Q: How can a small protein grip a site that combines glycine-rich loops, full of exposed backbone, with a helical face of leucines and methionines? The target is a flavodoxin domain-containing protein from Evtepia, and the binder has 64 residues.

Target sequence: MNGIILYGSRYGAARQYAQALEERTGLPAVSYAEVRDFGPFDTIVYVGGLYVGKTTGLAKTARRLPTDHPFRLLVATVGLADPANEDNLLSIRESLAKELSPGIFVRTAHVPLRGAIDYQALSTKHRLMMKGLCAILRRQPVTERTADTQALLDSYGNAVSFIDFDTLAPIEAWLKKG

Starting binder: SYVLDELSEEEKKDFRKGVKEVVRYFLNYEFGDEGDDEEEDNYMMGKIISLLETLEEAEEKMNQ

A model of the two together, with the target as the first chain:
Amino acid sequence: MNGIILYGSRYGAARQYAQALEERTGLPAVSYAEVRDFGPFDTIVYVGGLYVGKTTGLAKTARRLPTDHPFRLLVATVGLADPANEDNLLSIRESLAKELSPGIFVRTAHVPLRGAIDYQALSTKHRLMMKGLCAILRRQPVTERTADTQALLDSYGNAVSFIDFDTLAPIEAWLKKG
Amino acid sequence: SYVLDELSEEEKKDFRKGVKEVVRYFLNYEFGDEGDDEEEDNYMMGKIISLLETLEEAEEKMNQ
């Protein structure tokens, strides 16, 4: 196995997960933007933060995947959504299907990871959007709140983390089976 | 009483759909990383503003 861990995040949880995978597996973890040539690799793990429903850097990375030998691909997405909710999981996978060609998508493994949000690190625009969304959610009946909407409310003015390195275990298992 | 009771059933349906759309946007979002999708951010900001305006109008009716 000639494996690499790629990540699409500069400051977020995706980088933290990739670094933890490097420590656990011994595979090099590198930003997708810093790798020039994927040609020697037959096993690729891509850890990417979700942004506007897209996995950061995934489409650009997909265009650079090896074409002269077979390879295995796993995409680990990082976001706030609870993957135990099937609607959240389907939404993420629909976005992955758009970013990867159909031939690649059907043979790509997916592991949903949970990230974090730090209100103080948001742009002014995103802080205003979050303020407006929370104002809307507070005006709805409490009985209509889901765990996801409560987590968004809890993050307002604060930092909330769902980072859990135990969720890397399926990725480590997938690597061993190759 | 609930502010949403000032809305018709059609207006409630549209309002709830809009809220679900905005919530989904944030749930599929890794904050703290850079994004260049200004067009999508502007669309979602407009949606949030529209939802807030709907609530404010309904609150005014409720308080008459």

A: It has to satisfy polar groups and cover greasy ones together. Here two binder helices lie against the target, and the loop between them reaches toward the glycine-rich region. All structures and binding outcomes discussed come from computational prediction, not measurement. Each round is compared with the incumbent, the best design so far.

Q: The first round is F31P, in the binder's loop, where F31 rests against target I117, L122 and H126. Would you expect it to help engagement?

A: Yes, it is predicted to help, and P31 is carried forward. Proline only grazes target G12 and A116, while binder Y29 picks up L122. It may stiffen the loop and leave its neighbours room to settle.

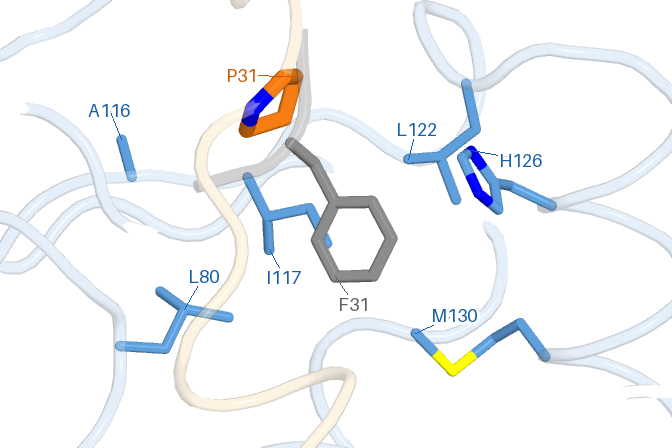
F31P near target I117, L122 and H126, with the old side chain gray, the new one orange and target residues blue. Throughout, dashed lines are the polar contacts of just the one model drawn; the text follows the consensus of the predictions, so the two can differ.

Q: Next are N28Y, Y29Q and G35Y. In the loop, N28 touches target L50 and pairs backbones with Y51, Y29 contacts Y51, L122 and H126, and G35 skims Y51. Does the binder become less sticky?

A: Yes, much less sticky in the prediction. Y28 adds target A81 and a hydrogen bond to N88, but Q29 loses L122 and H126, and Y35 finds little to touch. Losing the ring at 29 may matter, though no substitution is isolated.

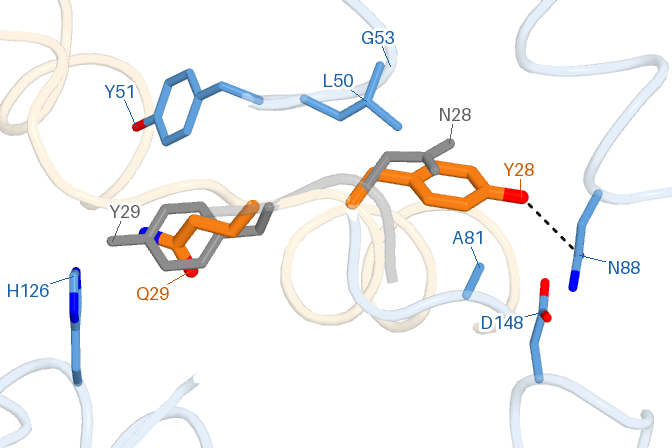
N28Y and Y29Q among target L50, Y51, A81, N88 and H126.

Q: Is N28F alone, at that position beside target L50 and Y51, expected to increase affinity?

A: No, a decrease is expected. F28 keeps the backbone bond and reaches target A81, N88, S91 and I92, while binder R24 loses S91 and L27 loses L80. The ring may crowd its neighbours in this setting.

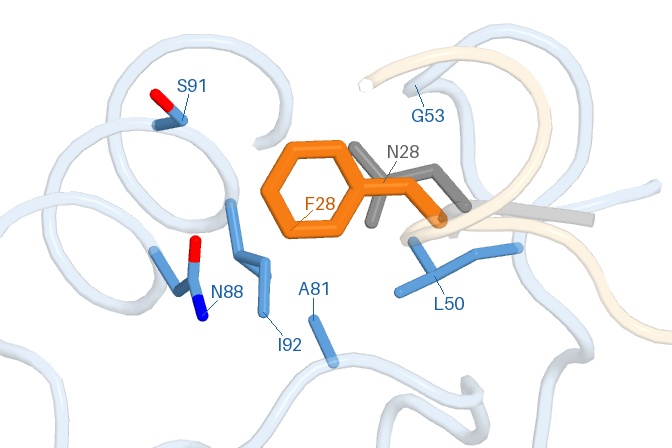
N28F beside target L50, A81, N88, S91 and I92.

Q: Loop residue D37 has a backbone hydrogen bond with target Y51. What happens with D37Y?

A: Predicted binding gets weaker. Y37 lies against target Y51 and V52, but that bond disappears, as does the one from binder Y29 to target H126. The added packing apparently fails to compensate.

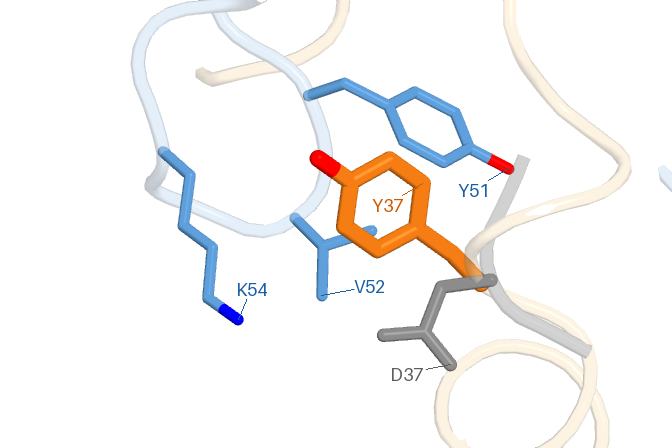
D37Y next to target Y51 and V52.

Q: Binder E30 hydrogen-bonds to the backbone of target A13, A14 and L50. On the last helix, I48 touches target M129 and G132, and L55 touches I136 and R139. Do E30Q, I48M and L55M make a stronger partner?

A: No, a far weaker one is predicted. Q30 gives up all three bonds for one to target A116. M48 shifts toward L133 and I136, and M55 keeps the same partners. Backbone NH groups at the start of a helix suit a carboxylate, so the lost charge is a plausible, unisolated cause.

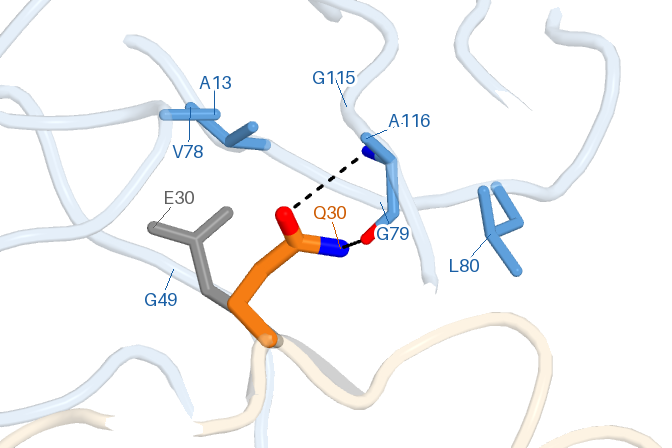
E30Q among target A13, G49, V78 and A116.

Q: Evaluate E59D, late in the last helix, where E59 forms a salt bridge with target R139.

A: It probably matches the incumbent, which stays. D59 keeps the bridge, suggesting that the flexible arginine accommodates either length of acid.

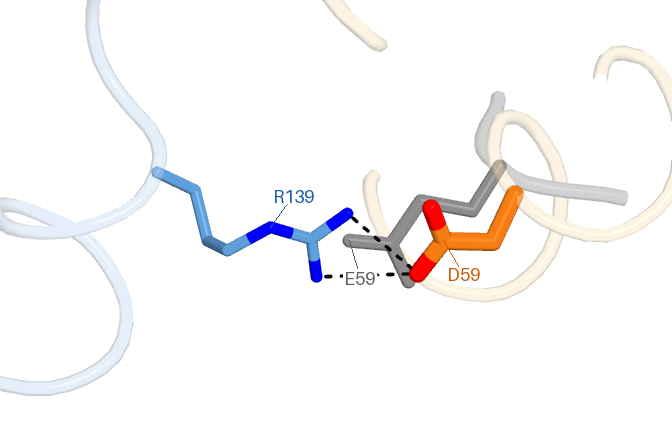
E59D opposite target R139.

Q: Binder Y29 sits against target Y51, L122 and H126, hydrogen-bonding to the histidine. Would you expect Y29W to help?

A: No, it should hinder engagement in the model. W29 touches the same residues without the hydrogen bond, and binder N28 loses its backbone pairing with Y51. The larger ring may push the loop out of place.

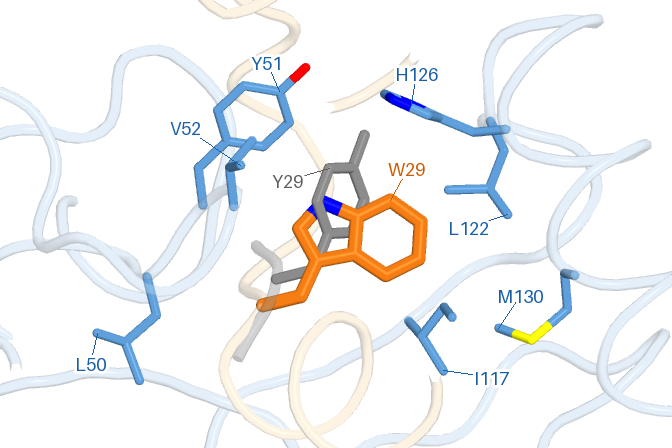
Y29W among target Y51, L122 and H126.

Q: Now come R24N, N28F and E30D. R24, on the binder's middle helix, touches target S91, N28 meets L50 and Y51, and E30 bonds to the backbone of A13, A14 and L50. Is the binder less sticky?

A: No, it is predicted to be stickier, and all three join P31 in the incumbent. N24 has no lasting contact, F28 covers target L50, A81, N88, S91 and I92, and D30 keeps the glutamate's bonds. Since N28F hurts alone, context matters. Removing the arginine may free space for the ring, or the shorter acid may seat the loop better, but their shares cannot be separated.

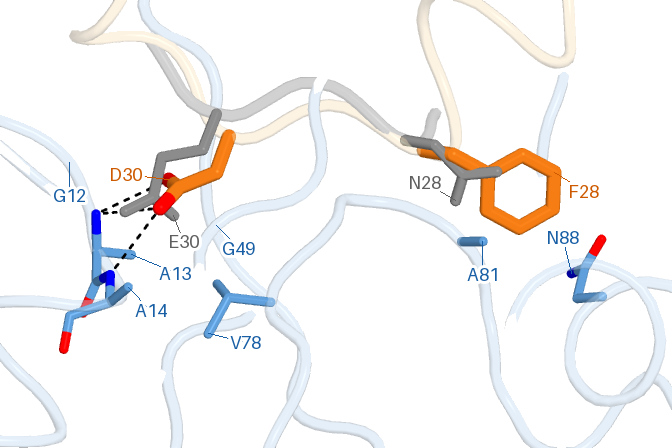
E30D and N28F with target A13, A14, G49, A81 and N88.

Q: Loop residue D36 leans on target Y51. Is D36S expected to increase affinity?

A: No, a decrease is expected. S36 hardly reaches Y51, and new contacts elsewhere in the loop do not make up for the change. Aspartate may support the tyrosine contact or the loop's shape.

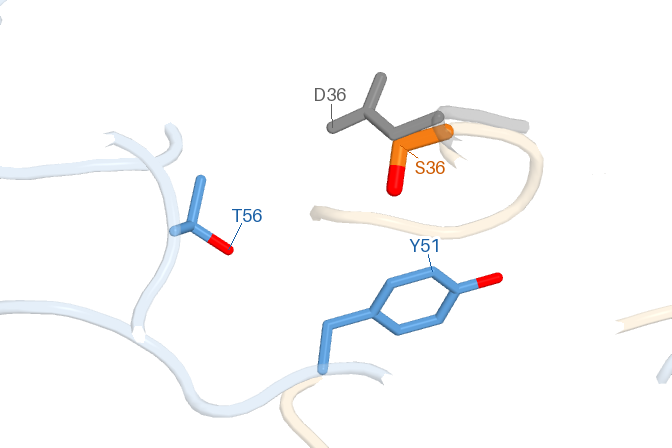
D36S near target Y51 and T56.

Q: Binder Y29 now touches target Y51, I117, L122 and H126, G35 skims Y51, and L55 meets I136 and R139. What happens with Y29F, G35M and L55M?

A: Predicted binding is roughly unchanged, and the incumbent stays. F29 and M55 keep their partners, and M35 settles against Y51. The hydroxyl at 29 seems dispensable here, unless opposing effects cancel.

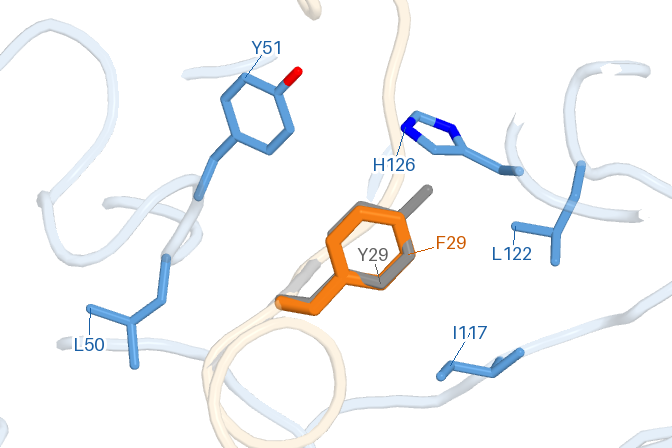
Y29F among target Y51, I117, L122 and H126.

Q: Loop residue D33 hydrogen-bonds to the backbone of target R10. Does D33M give the target a stronger partner?

A: No, a much weaker one is predicted. M33 loses that bond and lies against target Y51 and T56 instead. In flavodoxins, the loop around R10 typically binds the cofactor's phosphate, so it probably favors an anion that methionine cannot replace.

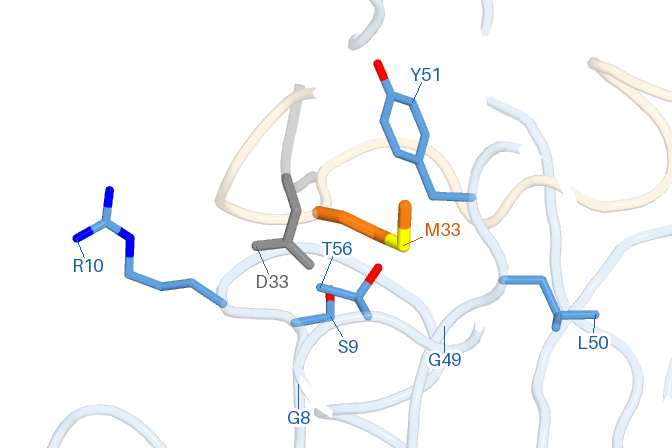
D33M near target S9, R10, Y51 and T56.

Q: Evaluate F26P, F28V and E34K. F26, on the middle helix, nestles among target M129, M130, L133 and L152. F28 spans L50, A81, N88, S91 and I92, and E34 touches H126.

A: The variant probably underperforms by a wide margin, and the pose shifts. P26 touches only target L50, while V28 and K34 hold no stable contact. Two lost rings, a proline in a helix and a reversed charge could each contribute.

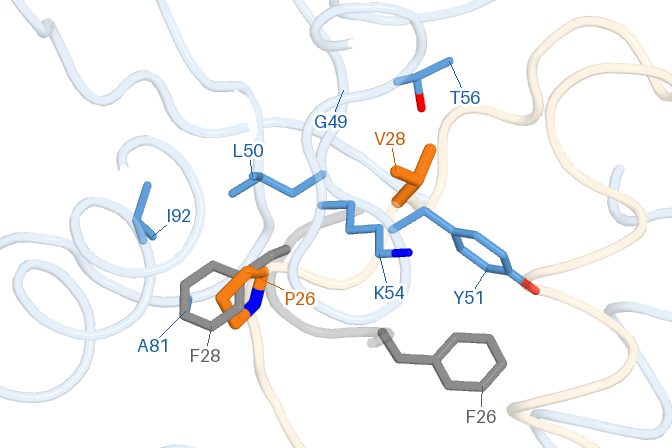
F28V and F26P near target L50, Y51, A81 and I92, with the old binder overlaid on the new pose.

Q: L4, on the binder's first helix, has no persistent target contact. Would you expect L4F to help?

A: No, predicted engagement seems unaffected, so L4 stays. F4 reaches target P141 and E144, but covering this peripheral, partly polar patch may be worth little.

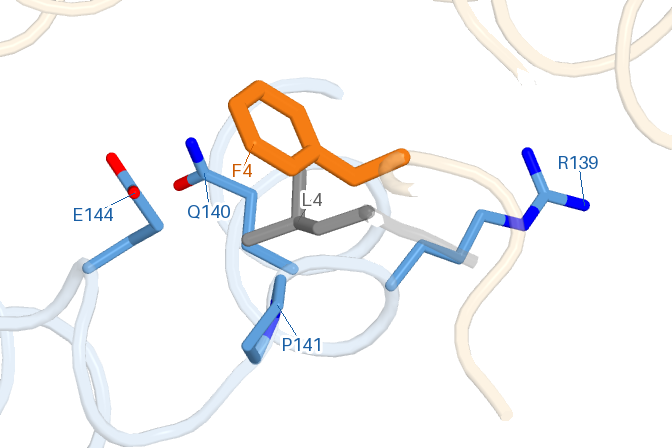
L4F beside target P141 and E144.

Q: Consider V23P, D30H and L51I. V23, on the middle helix, touches target L133 and T149, D30 bonds to the backbone of A13, A14 and L50, and L51, on the last helix, meets I136. Is the binder less sticky?

A: Yes, far less sticky by prediction. H30 loses those bonds and touches only target G12, P23 moves to L137, and I51 stays on I136. This again fits a need for an acid at 30, though proline could also distort the helix.

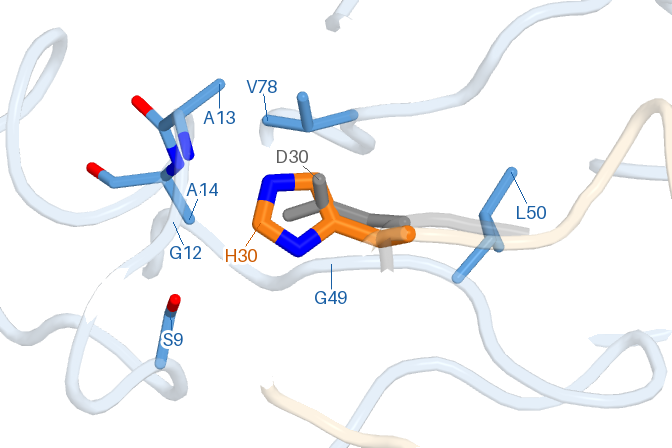
D30H near target G12, A13, A14 and L50.

Q: R16, on the middle helix, forms a salt bridge with target E144. Is R16A expected to increase affinity?

A: No, no change is expected, and R16 stays. Alanine leaves E144 unpartnered at no apparent cost, perhaps because water competes well for a charge pair at the rim.

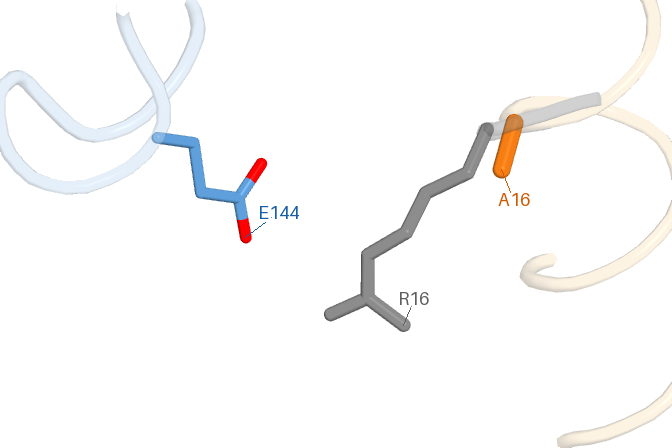
R16A opposite target E144.

Q: Binder D33 bonds to the backbone of target R10, D36 touches Y51, and I48 meets M129 and G132. What happens with D33Y, D36A and I48V?

A: Predicted binding gets much weaker. Y33 trades its bond for target Y51 and T56, as methionine does. A36 still touches Y51, and V48 loses M129. Replacing either aspartate alone also hurts, so both may contribute.

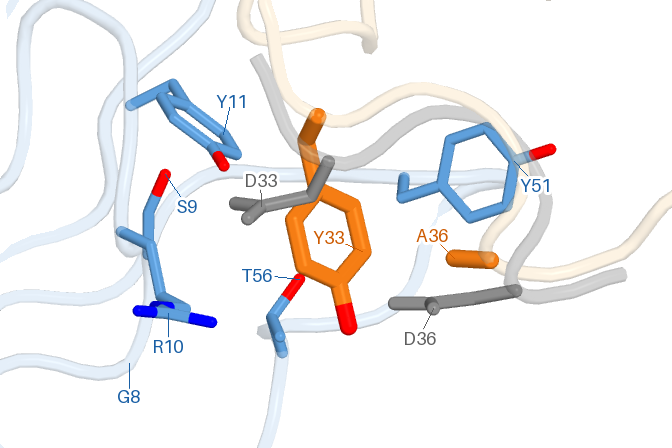
D33Y and D36A near target S9, R10, Y51 and T56.

Q: L27, ending the middle helix, bonds backbone to backbone with target L80 and A81 and touches A81, D148 and L152. D36 rests on Y51, and E59 pairs with R139. Do L27M, D36N and E59N make a stronger partner?

A: No, a far weaker one is predicted. M27 gains packing on L80 but loses L152 and the A81 bond. N36 leaves Y51 and only brushes R10, and N59 loses the salt bridge. Any of these losses could be responsible.

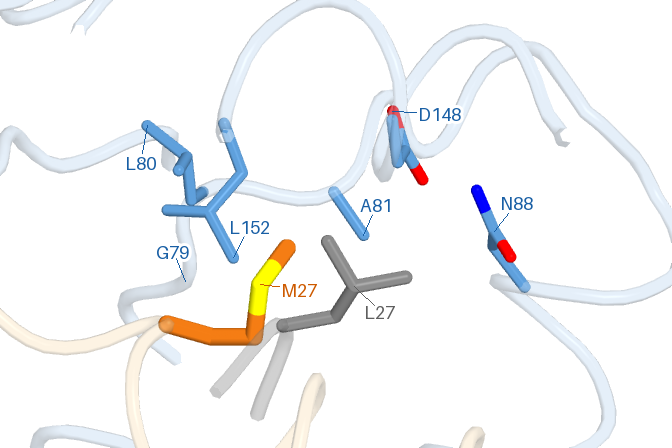
L27M among target L80, A81, D148 and L152.

Q: Which design is best overall?

A: The one from round eight, carrying R24N, N28F, E30D and F31P. It is predicted to bind far better than the start, with a confidently modelled interface.

Final binder: SYVLDELSEEEKKDFRKGVKEVVNYFLFYDPGDEGDDEEEDNYMMGKIISLLETLEEAEEKMNQ

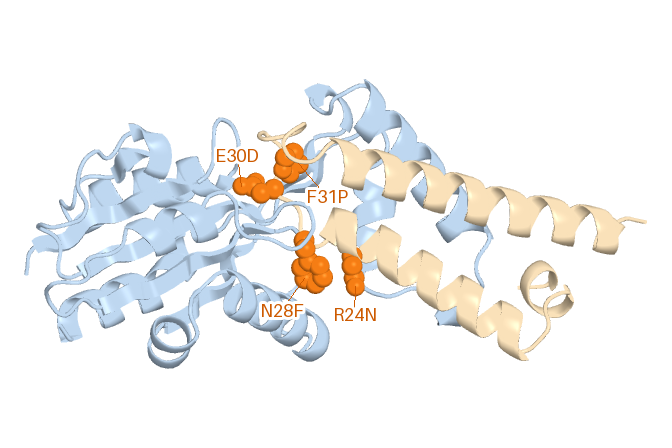
The final complex, with the target pale blue, the binder pale orange and side chains that differ from the start as orange spheres.

Q: What does this target want from a binder?

A: The predictions favor acids facing its backbone: D33 at target R10, and an acid at 30 near A13 and A14, although 30 only changes in combinations. They favor D36 and D37 beside target Y51, proline at 31, and a tyrosine or phenylalanine at 29. F28 appears in the best design together with N24 and D30, but hurts when introduced without them.

Binder F26 and L27 fill the hydrophobic patch around target M129, L133 and L152, and the last helix lays aliphatic side chains along M129 to I136. These look worth keeping, on evidence from contacts and grouped substitutions. Positions 4 and 16 appear tolerant, and 59 accepts either acid.

The predictions argue against tryptophan at 29, against trading the loop's acids for greasy side chains and, less directly, against proline in the middle helix. Extra packing alone is a poor guide to predicted binding here.